Antibody mutations at a helical site on an Hpt domain

How does an antibody grip a surface that is partly greasy and partly charged? The target, an Hpt domain-containing protein from Nitrosomonadales, presents a helical face where leucine and alanine lie among glutamates and arginines, next to a loop of small residues. Covering nonpolar groups is generally favorable, but covering a charge strips away water that the binder must somehow replace.

The target sequence is: MIDANTEGLRENGRQTSATAPVDVNVLKKLVGDDEAMIRELLHEFRLSSSGIAAELRAACAAGQATAAGALAHKLKSPARSVGALALGELCEKMEKAGKAGDTATLTMLLAGFELELAGVERFLEGRLS

The starting antibody Fv is: VH: QVQLVQSGAEVKKPGASVKVSCKASGYTFTGYSLSWVRQAPGQGLEWMGVIFTSGSAFYAQKLQGRVTMTTDTSTSTAYMELRSLRSDDTAVYYCAREDTWALDVWGQGTTVTVSS VL: DIQMTQSPSSLSASVGDRVTITCRASEDIYKLLSWYQQKPGKAPKLLIYAADILHTGVPSRFSGSGSGTDFTLTISSLQPEDFATYYCQQNLRRLTFGQGTKLEIK

Predicted complex (target, then binder):
Amino acid sequence: MIDANTEGLRENGRQTSATAPVDVNVLKKLVGDDEAMIRELLHEFRLSSSGIAAELRAACAAGQATAAGALAHKLKSPARSVGALALGELCEKMEKAGKAGDTATLTMLLAGFELELAGVERFLEGRLS
Amino acid sequence: QVQLVQSGAEVKKPGASVKVSCKASGYTFTGYSLSWVRQAPGQGLEWMGVIFTSGSAFYAQKLQGRVTMTTDTSTSTAYMELRSLRSDDTAVYYCAREDTWALDVWGQGTTVTVSS
Amino acid sequence: DIQMTQSPSSLSASVGDRVTITCRASEDIYKLLSWYQQKPGKAPKLLIYAADILHTGVPSRFSGSGSGTDFTLTISSLQPEDFATYYCQQNLRRLTFGQGTKLEIK
């Protein structure tokens, strides 16, 4: 009975409206304060995440649970690597639901995924402009 | 000309439901999400939720369980249905197109009055 | 949710005045803030997005500034058509609006 609005309450720090959609400190730990490298890595993520998300939406619309799970898996590590940690958590949940063939859970998770991805896209547009 | 045109005013009794339509023209309907925003008399703006191009909708927590947002892409029309109406649901209801940054195009508003 | 607080709640000013309205977010929203103008009986109209970018067709007397938690809308020389209510809105997550600032003729 957990809706997308209450996911942040599960672990107290995830009343995480305090958490940026992308925590750039994750990349700073990898490459330091190299702004050019950070921007390049974020740009690559924006392009790849857009493509994977389009396929994920299509798989969910077609009821293809296994394909949706595989696409969520494909996005999970890139999301975590650039610091899109909440998006990565949603990807993990969708991967598990897809492996289980659970299309109802995938449908429910997709709404929260869309909201989180929209925030990530807004953040990246502003950070990279 | 990008435009959102909403259905007409409604008067309802407590416990009823209302369904407001929002017809889009002048742009590729499936390329943009739509938000619904309401405004009670003399009050500020309250975001109700968003329907994404995928057909998935995300609702404000306050309205969870009472609201349904849908689209019909063949007619470029969005719908918002609010059930179990109460007097404090009396408001003007707006649909608004969401671009990357903001709600850039708004419908004219639909007044819904809930009274005994 | 992210709370948005506007100051002042209402303001009286004369045509030609420079007007400043502020908006404070309860947490860092970076530059993900928009400003809207609403006249009585009308839908809101987008003025500024990304904190400081003027929406197409909005007069250059409007400007926005700020990042993080503190944001400002400025009208450099108030015109008769600018008397309205102004709202800020964060769009980081689960969009929320400020309570509004009513700008009235003095």

Every structure and every effect on binding described here comes from computational prediction, not measurement. Binder residues carry H: for the heavy chain or L: for the light chain, and target residues have no prefix. Numbering runs sequentially along each chain rather than following an antibody scheme. Each round is compared with the parent sequence, the best design up to that point.

1. Does F to I at position H:52, in CDR-H2, make the binder stick better to the target? No, it makes predicted binding far worse. In the parent sequence, the ring of H:F52 lies against E114 and L115 on the helix. With isoleucine, the antibody cannot be placed reliably, so there are no new contacts to inspect. Both side chains are nonpolar, which suggests that a smaller, branched shape cannot stand in for the flat ring. Phenylalanine stays.

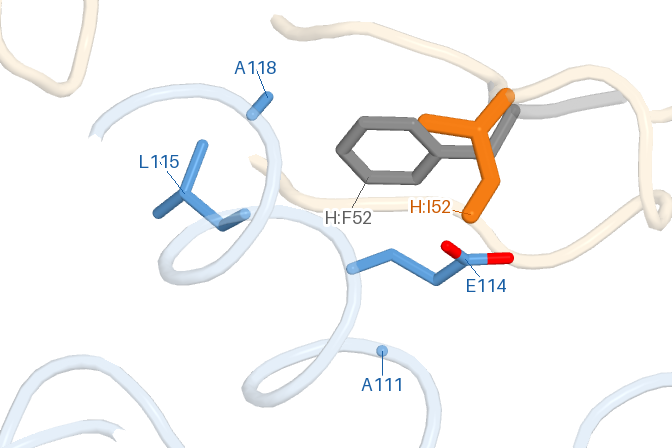
F (gray) to I (orange) at position H:52, overlaid on the parent's pose, with target residues A111, E114, L115 and A118 in blue. Dashes in these pictures mark polar contacts in a single prediction; the text counts only contacts that most of the models share.

2. What does R to Q at position L:93, in CDR-L3, mean for target engagement? Much weaker engagement is predicted. L:R93 forms a salt bridge with E116, hydrogen bonds to the backbone of T19 and rests against P21, linking the helix and the loop. The mutant yields no dependable complex. Glutamine can still form hydrogen bonds, but it lacks arginine's charge and reach, which may be what this spot needs. The mutation is dropped.

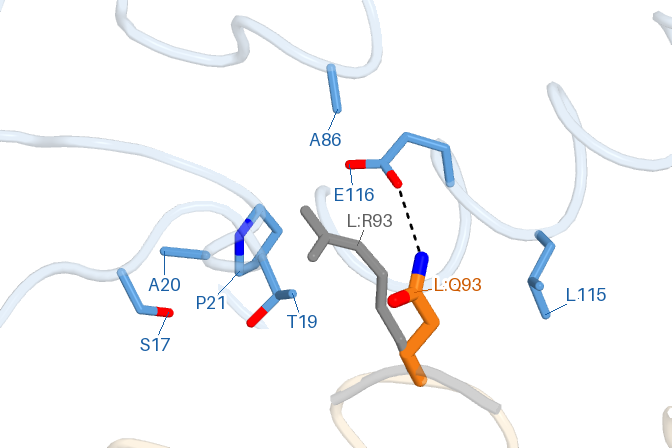
R to Q at position L:93, with target residues including T19, P21, L115 and E116.

3. Does F to Y at position H:52 raise, lower or preserve binding? It lowers predicted binding sharply. Tyrosine keeps the ring that covers E114 and L115 and adds only a hydroxyl, yet the binding mode becomes uncertain. Perhaps the hydroxyl finds no room, or no partner to offset its burial. The parent sequence stands.

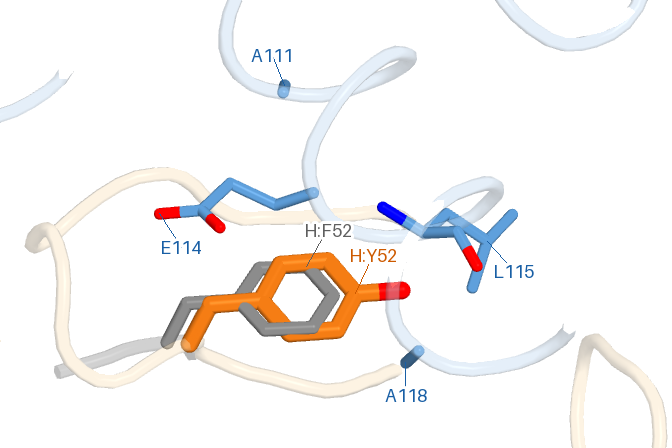
F to Y at position H:52, overlaid on the parent's pose beside A111, E114, L115 and A118.

4. Does the binder hold on better with R to F at position L:93? No, it is predicted to bind worse. Arginine's links to T19, P21 and E116 disappear, and the antibody docks differently, with the new ring against target residues L30, V31 and M37. That greasy patch suits phenylalanine, but the new arrangement apparently does not make up for the one lost. Arginine is retained.

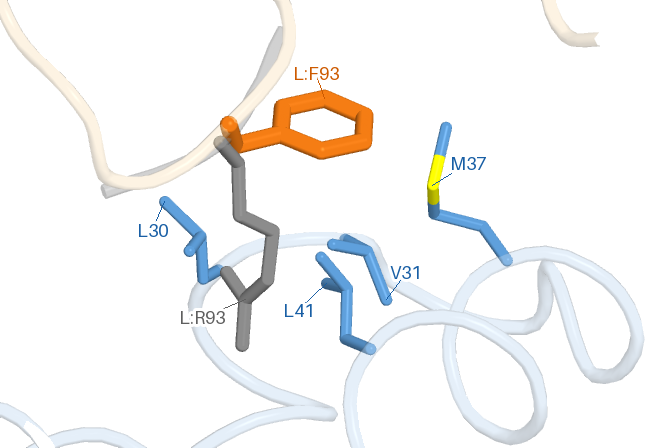
R to F at position L:93, with the parent overlaid on the new pose near target residues L30, V31, M37 and L41.

5. How does T to E at position H:100, in CDR-H3, affect engagement? It is expected to be far weaker. H:T100 touches R122 and E125, whereas the mutant has no trustworthy placement. A glutamate could in principle pair with R122, but it would also sit near E125 and the binder's own H:E98, so crowded negative charge is a plausible cause. Threonine stays.

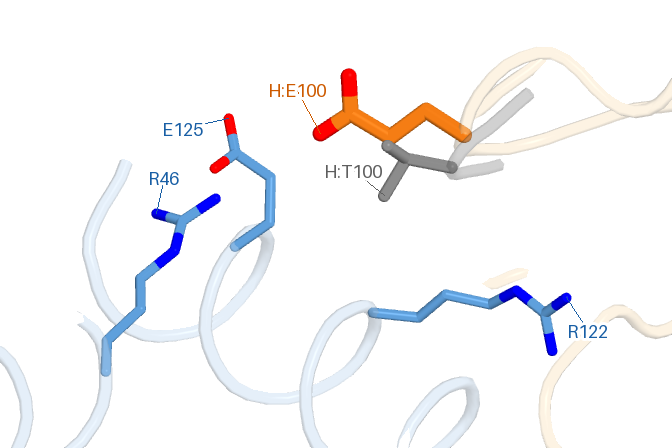
T to E at position H:100, with target residues R46, R122 and E125.

6. Is binding raised, lowered or preserved by F to H at position H:52? Modelled binding is greatly lowered. No convincing complex replaces the one in which phenylalanine meets E114 and L115. Histidine is flat and aromatic, but smaller and more polar. Taken with isoleucine and tyrosine, this suggests that the position depends on both the shape and the nonpolar character of phenylalanine, which is kept.

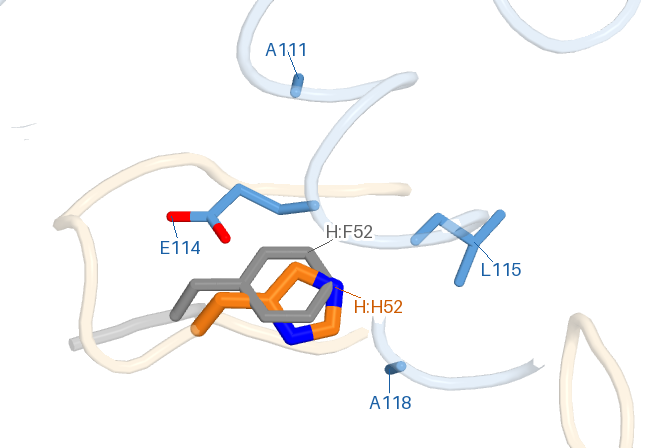
F to H at position H:52, superimposed on the parent's pose with A111, E114, L115 and A118.

7. Does E to Y at position H:98, in CDR-H3, help the binder stick? No, computed binding is far worse. H:E98 forms a salt bridge with R122, and with tyrosine the antibody finds no well-defined position. A bulky neutral ring presumably cannot replace the carboxylate as a partner for that arginine. The mutation is discarded.

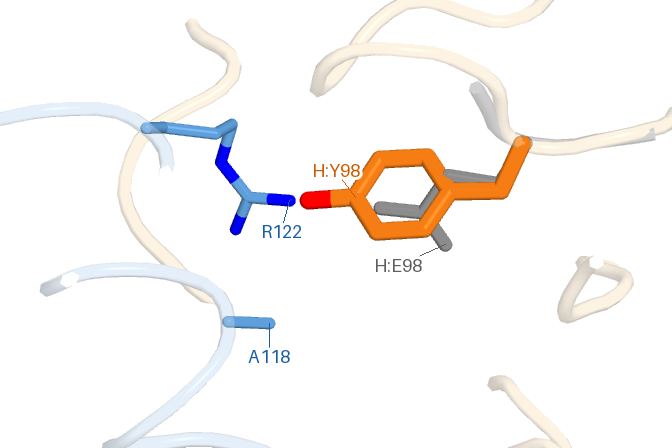
E to Y at position H:98, overlaid on the parent's pose near A118 and R122.

8. What follows for engagement from F to Y at position H:58, in CDR-H2? Essentially no change is predicted. Either ring lies across A111, G112 and L115. The added hydroxyl seems to be accommodated here, unlike at H:52, so one substitution can behave very differently at two positions facing the same helix. With no gain, the parent sequence keeps phenylalanine.

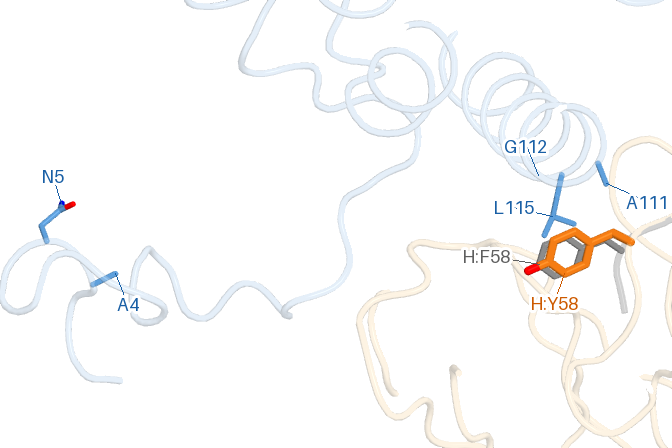
F to Y at position H:58, with target residues A4, N5, A111, G112 and L115.

9. Does W to R at position H:101, in CDR-H3, raise, lower or preserve binding? It raises predicted binding. Tryptophan leans on E125 and G126, while arginine touches only E125, whose charge it complements. The antibody also shifts: L:L32 reaches F123, the backbone of L:L92 hydrogen bonds to R122 and L:R93 meets L115, while H:T100 lets go of R122 and E125. The gain may come from the charge match, the closer light-chain fit or both. H:R101 enters the parent sequence.

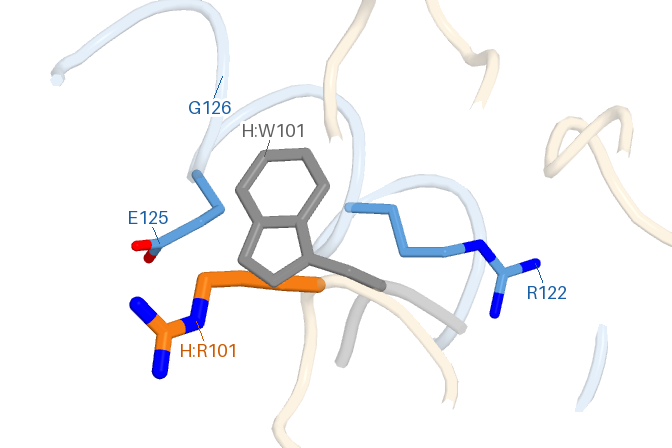
W to R at position H:101, with target residues R122, E125 and G126.

10. Does T to R at position H:53, in CDR-H2, give a better grip? Yes, it improves predicted binding. Threonine only grazes R57 and E114, whereas arginine lies against R57, bringing two positive charges together. Elsewhere, the hydrogen bond from L:L92 to R122 is lost. Arginines can stack their flat ends, and nearby glutamates might soften the repulsion, but the contacts do not clearly explain the gain. H:R53 is carried forward.

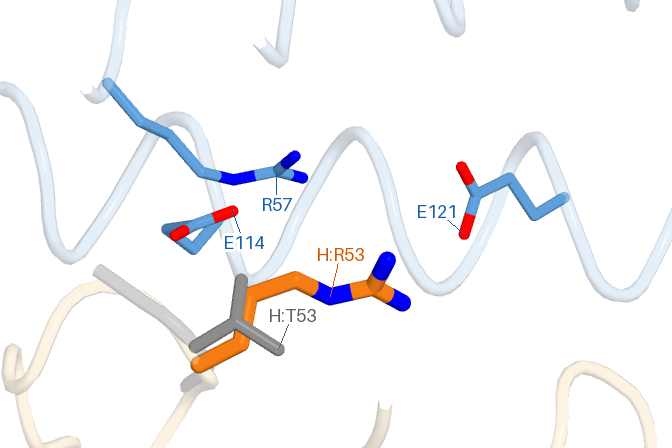
T to R at position H:53, with target residues R57, E114 and E121.

11. What is the consequence of N to H at position L:91, in CDR-L3? Weaker engagement is predicted. Asparagine sits against R122 and hydrogen bonds to it through its backbone. Histidine keeps both interactions and adds another hydrogen bond to R122, while L:R93 gains contact with P21. These changes do not account for the decline, and they show that added contacts need not mean a better design. Asparagine stays.

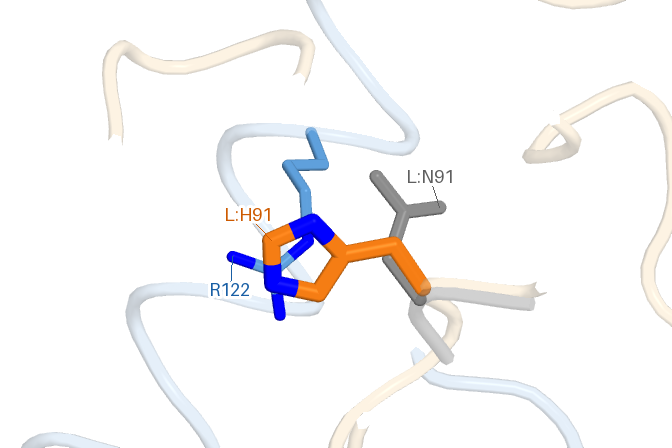
N to H at position L:91, with target residue R122.

12. Does binding rise, fall or hold with A to G at position H:102, in CDR-H3? It is predicted to rise. Neither residue makes lasting contact with the target, but with glycine, H:T100 again touches E125. The effect is probably indirect, since removing a methyl group frees the backbone and may let the loop settle against the helix. H:G102 joins the parent sequence.

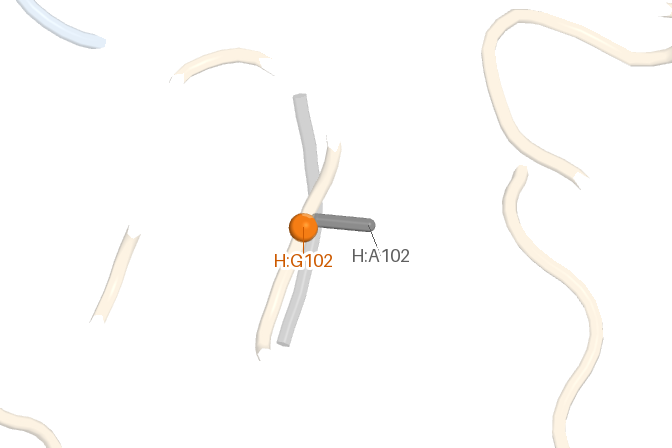
A to G at position H:102, with no target residue close enough to be drawn.

13. Does R to W at position H:53 make the antibody stick better? No, it makes modelled binding far worse. Tryptophan still contacts R57 and removes the pairing of like charges. Across the interface, however, L:R93 loses its hydrogen bond to the T19 backbone and its packing against L115 and E116. The rigid, bulky ring may nudge the antibody enough to loosen that distant anchor. Arginine remains.

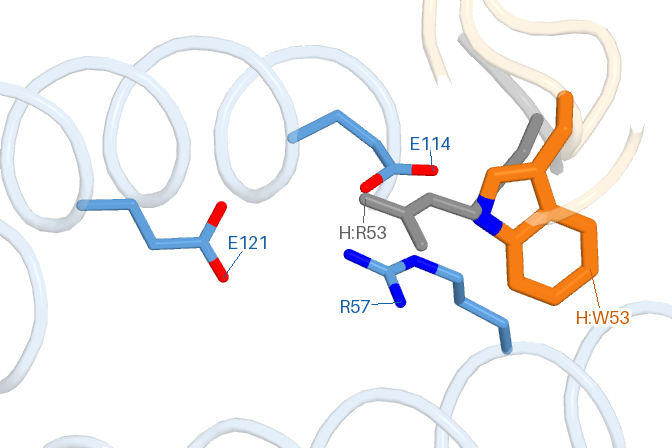
R to W at position H:53, with target residues R57, E114 and E121.

14. What does F to H at position H:52 do to engagement in the current parent sequence? Far weaker engagement is predicted, as in round 6. Replacing the ring that covers E114 and L115 again leaves the complex without a reliable arrangement. The gains elsewhere apparently do not relax the demands of this position, and the mutation is dropped.

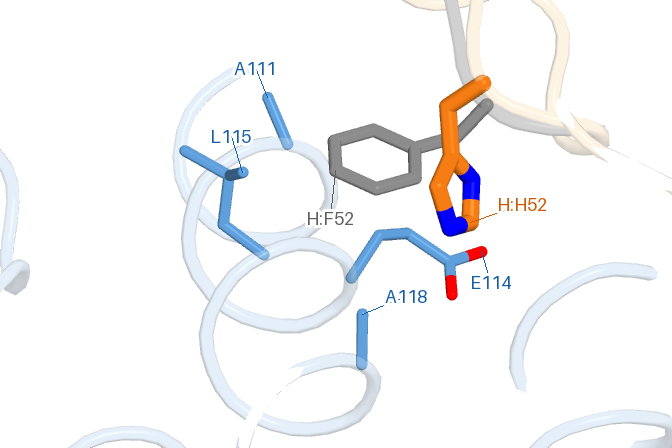
F to H at position H:52, with target residues A111, E114, L115 and A118.

The best design combines W to R at position H:101, T to R at position H:53 and A to G at position H:102. It is predicted to bind far better than the starting antibody, and its interface is modelled with confidence.

Its sequence is: VH: QVQLVQSGAEVKKPGASVKVSCKASGYTFTGYSLSWVRQAPGQGLEWMGVIFRSGSAFYAQKLQGRVTMTTDTSTSTAYMELRSLRSDDTAVYYCAREDTRGLDVWGQGTTVTVSS VL: DIQMTQSPSSLSASVGDRVTITCRASEDIYKLLSWYQQKPGKAPKLLIYAADILHTGVPSRFSGSGSGTDFTLTISSLQPEDFATYYCQQNLRRLTFGQGTKLEIK

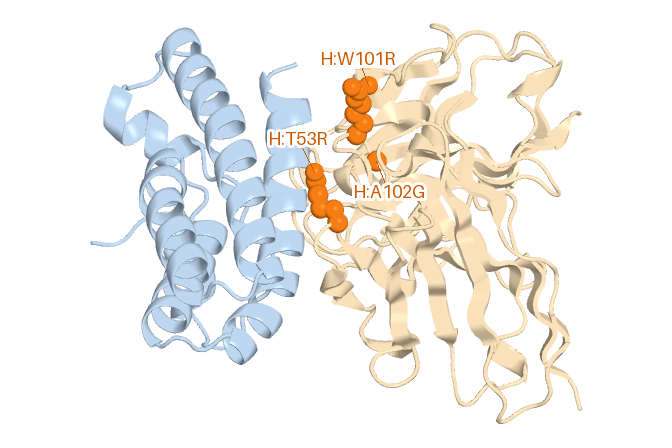
The whole final complex, with the target in pale blue, the binder in pale orange and the side chains that differ from the start as orange spheres.

What, then, does this target want from a binder? The predictions favor aromatic rings over the patch around L115: phenylalanine at H:52, and either phenylalanine or tyrosine at H:58. They also favor opposite charges along the helix, where the final model pairs H:E98 with R122, L:R93 with E116 and H:R101 with E125. Arginine is preferred at H:53 despite the neighboring R57, glycine at H:102, and the small neutral residues threonine at H:100 and asparagine at L:91. L:R93 and L:Y30 hydrogen bond to the backbone of the target's loop, although no round tests L:Y30.

The predictions disfavor reshaping H:F52 or making it more polar, removing the charge from H:E98 or L:R93, adding an acid at H:100, and placing tryptophan at H:53 or histidine at L:91. They reward keeping the existing rings and salt bridges while adjusting the heavy-chain loop positions around them.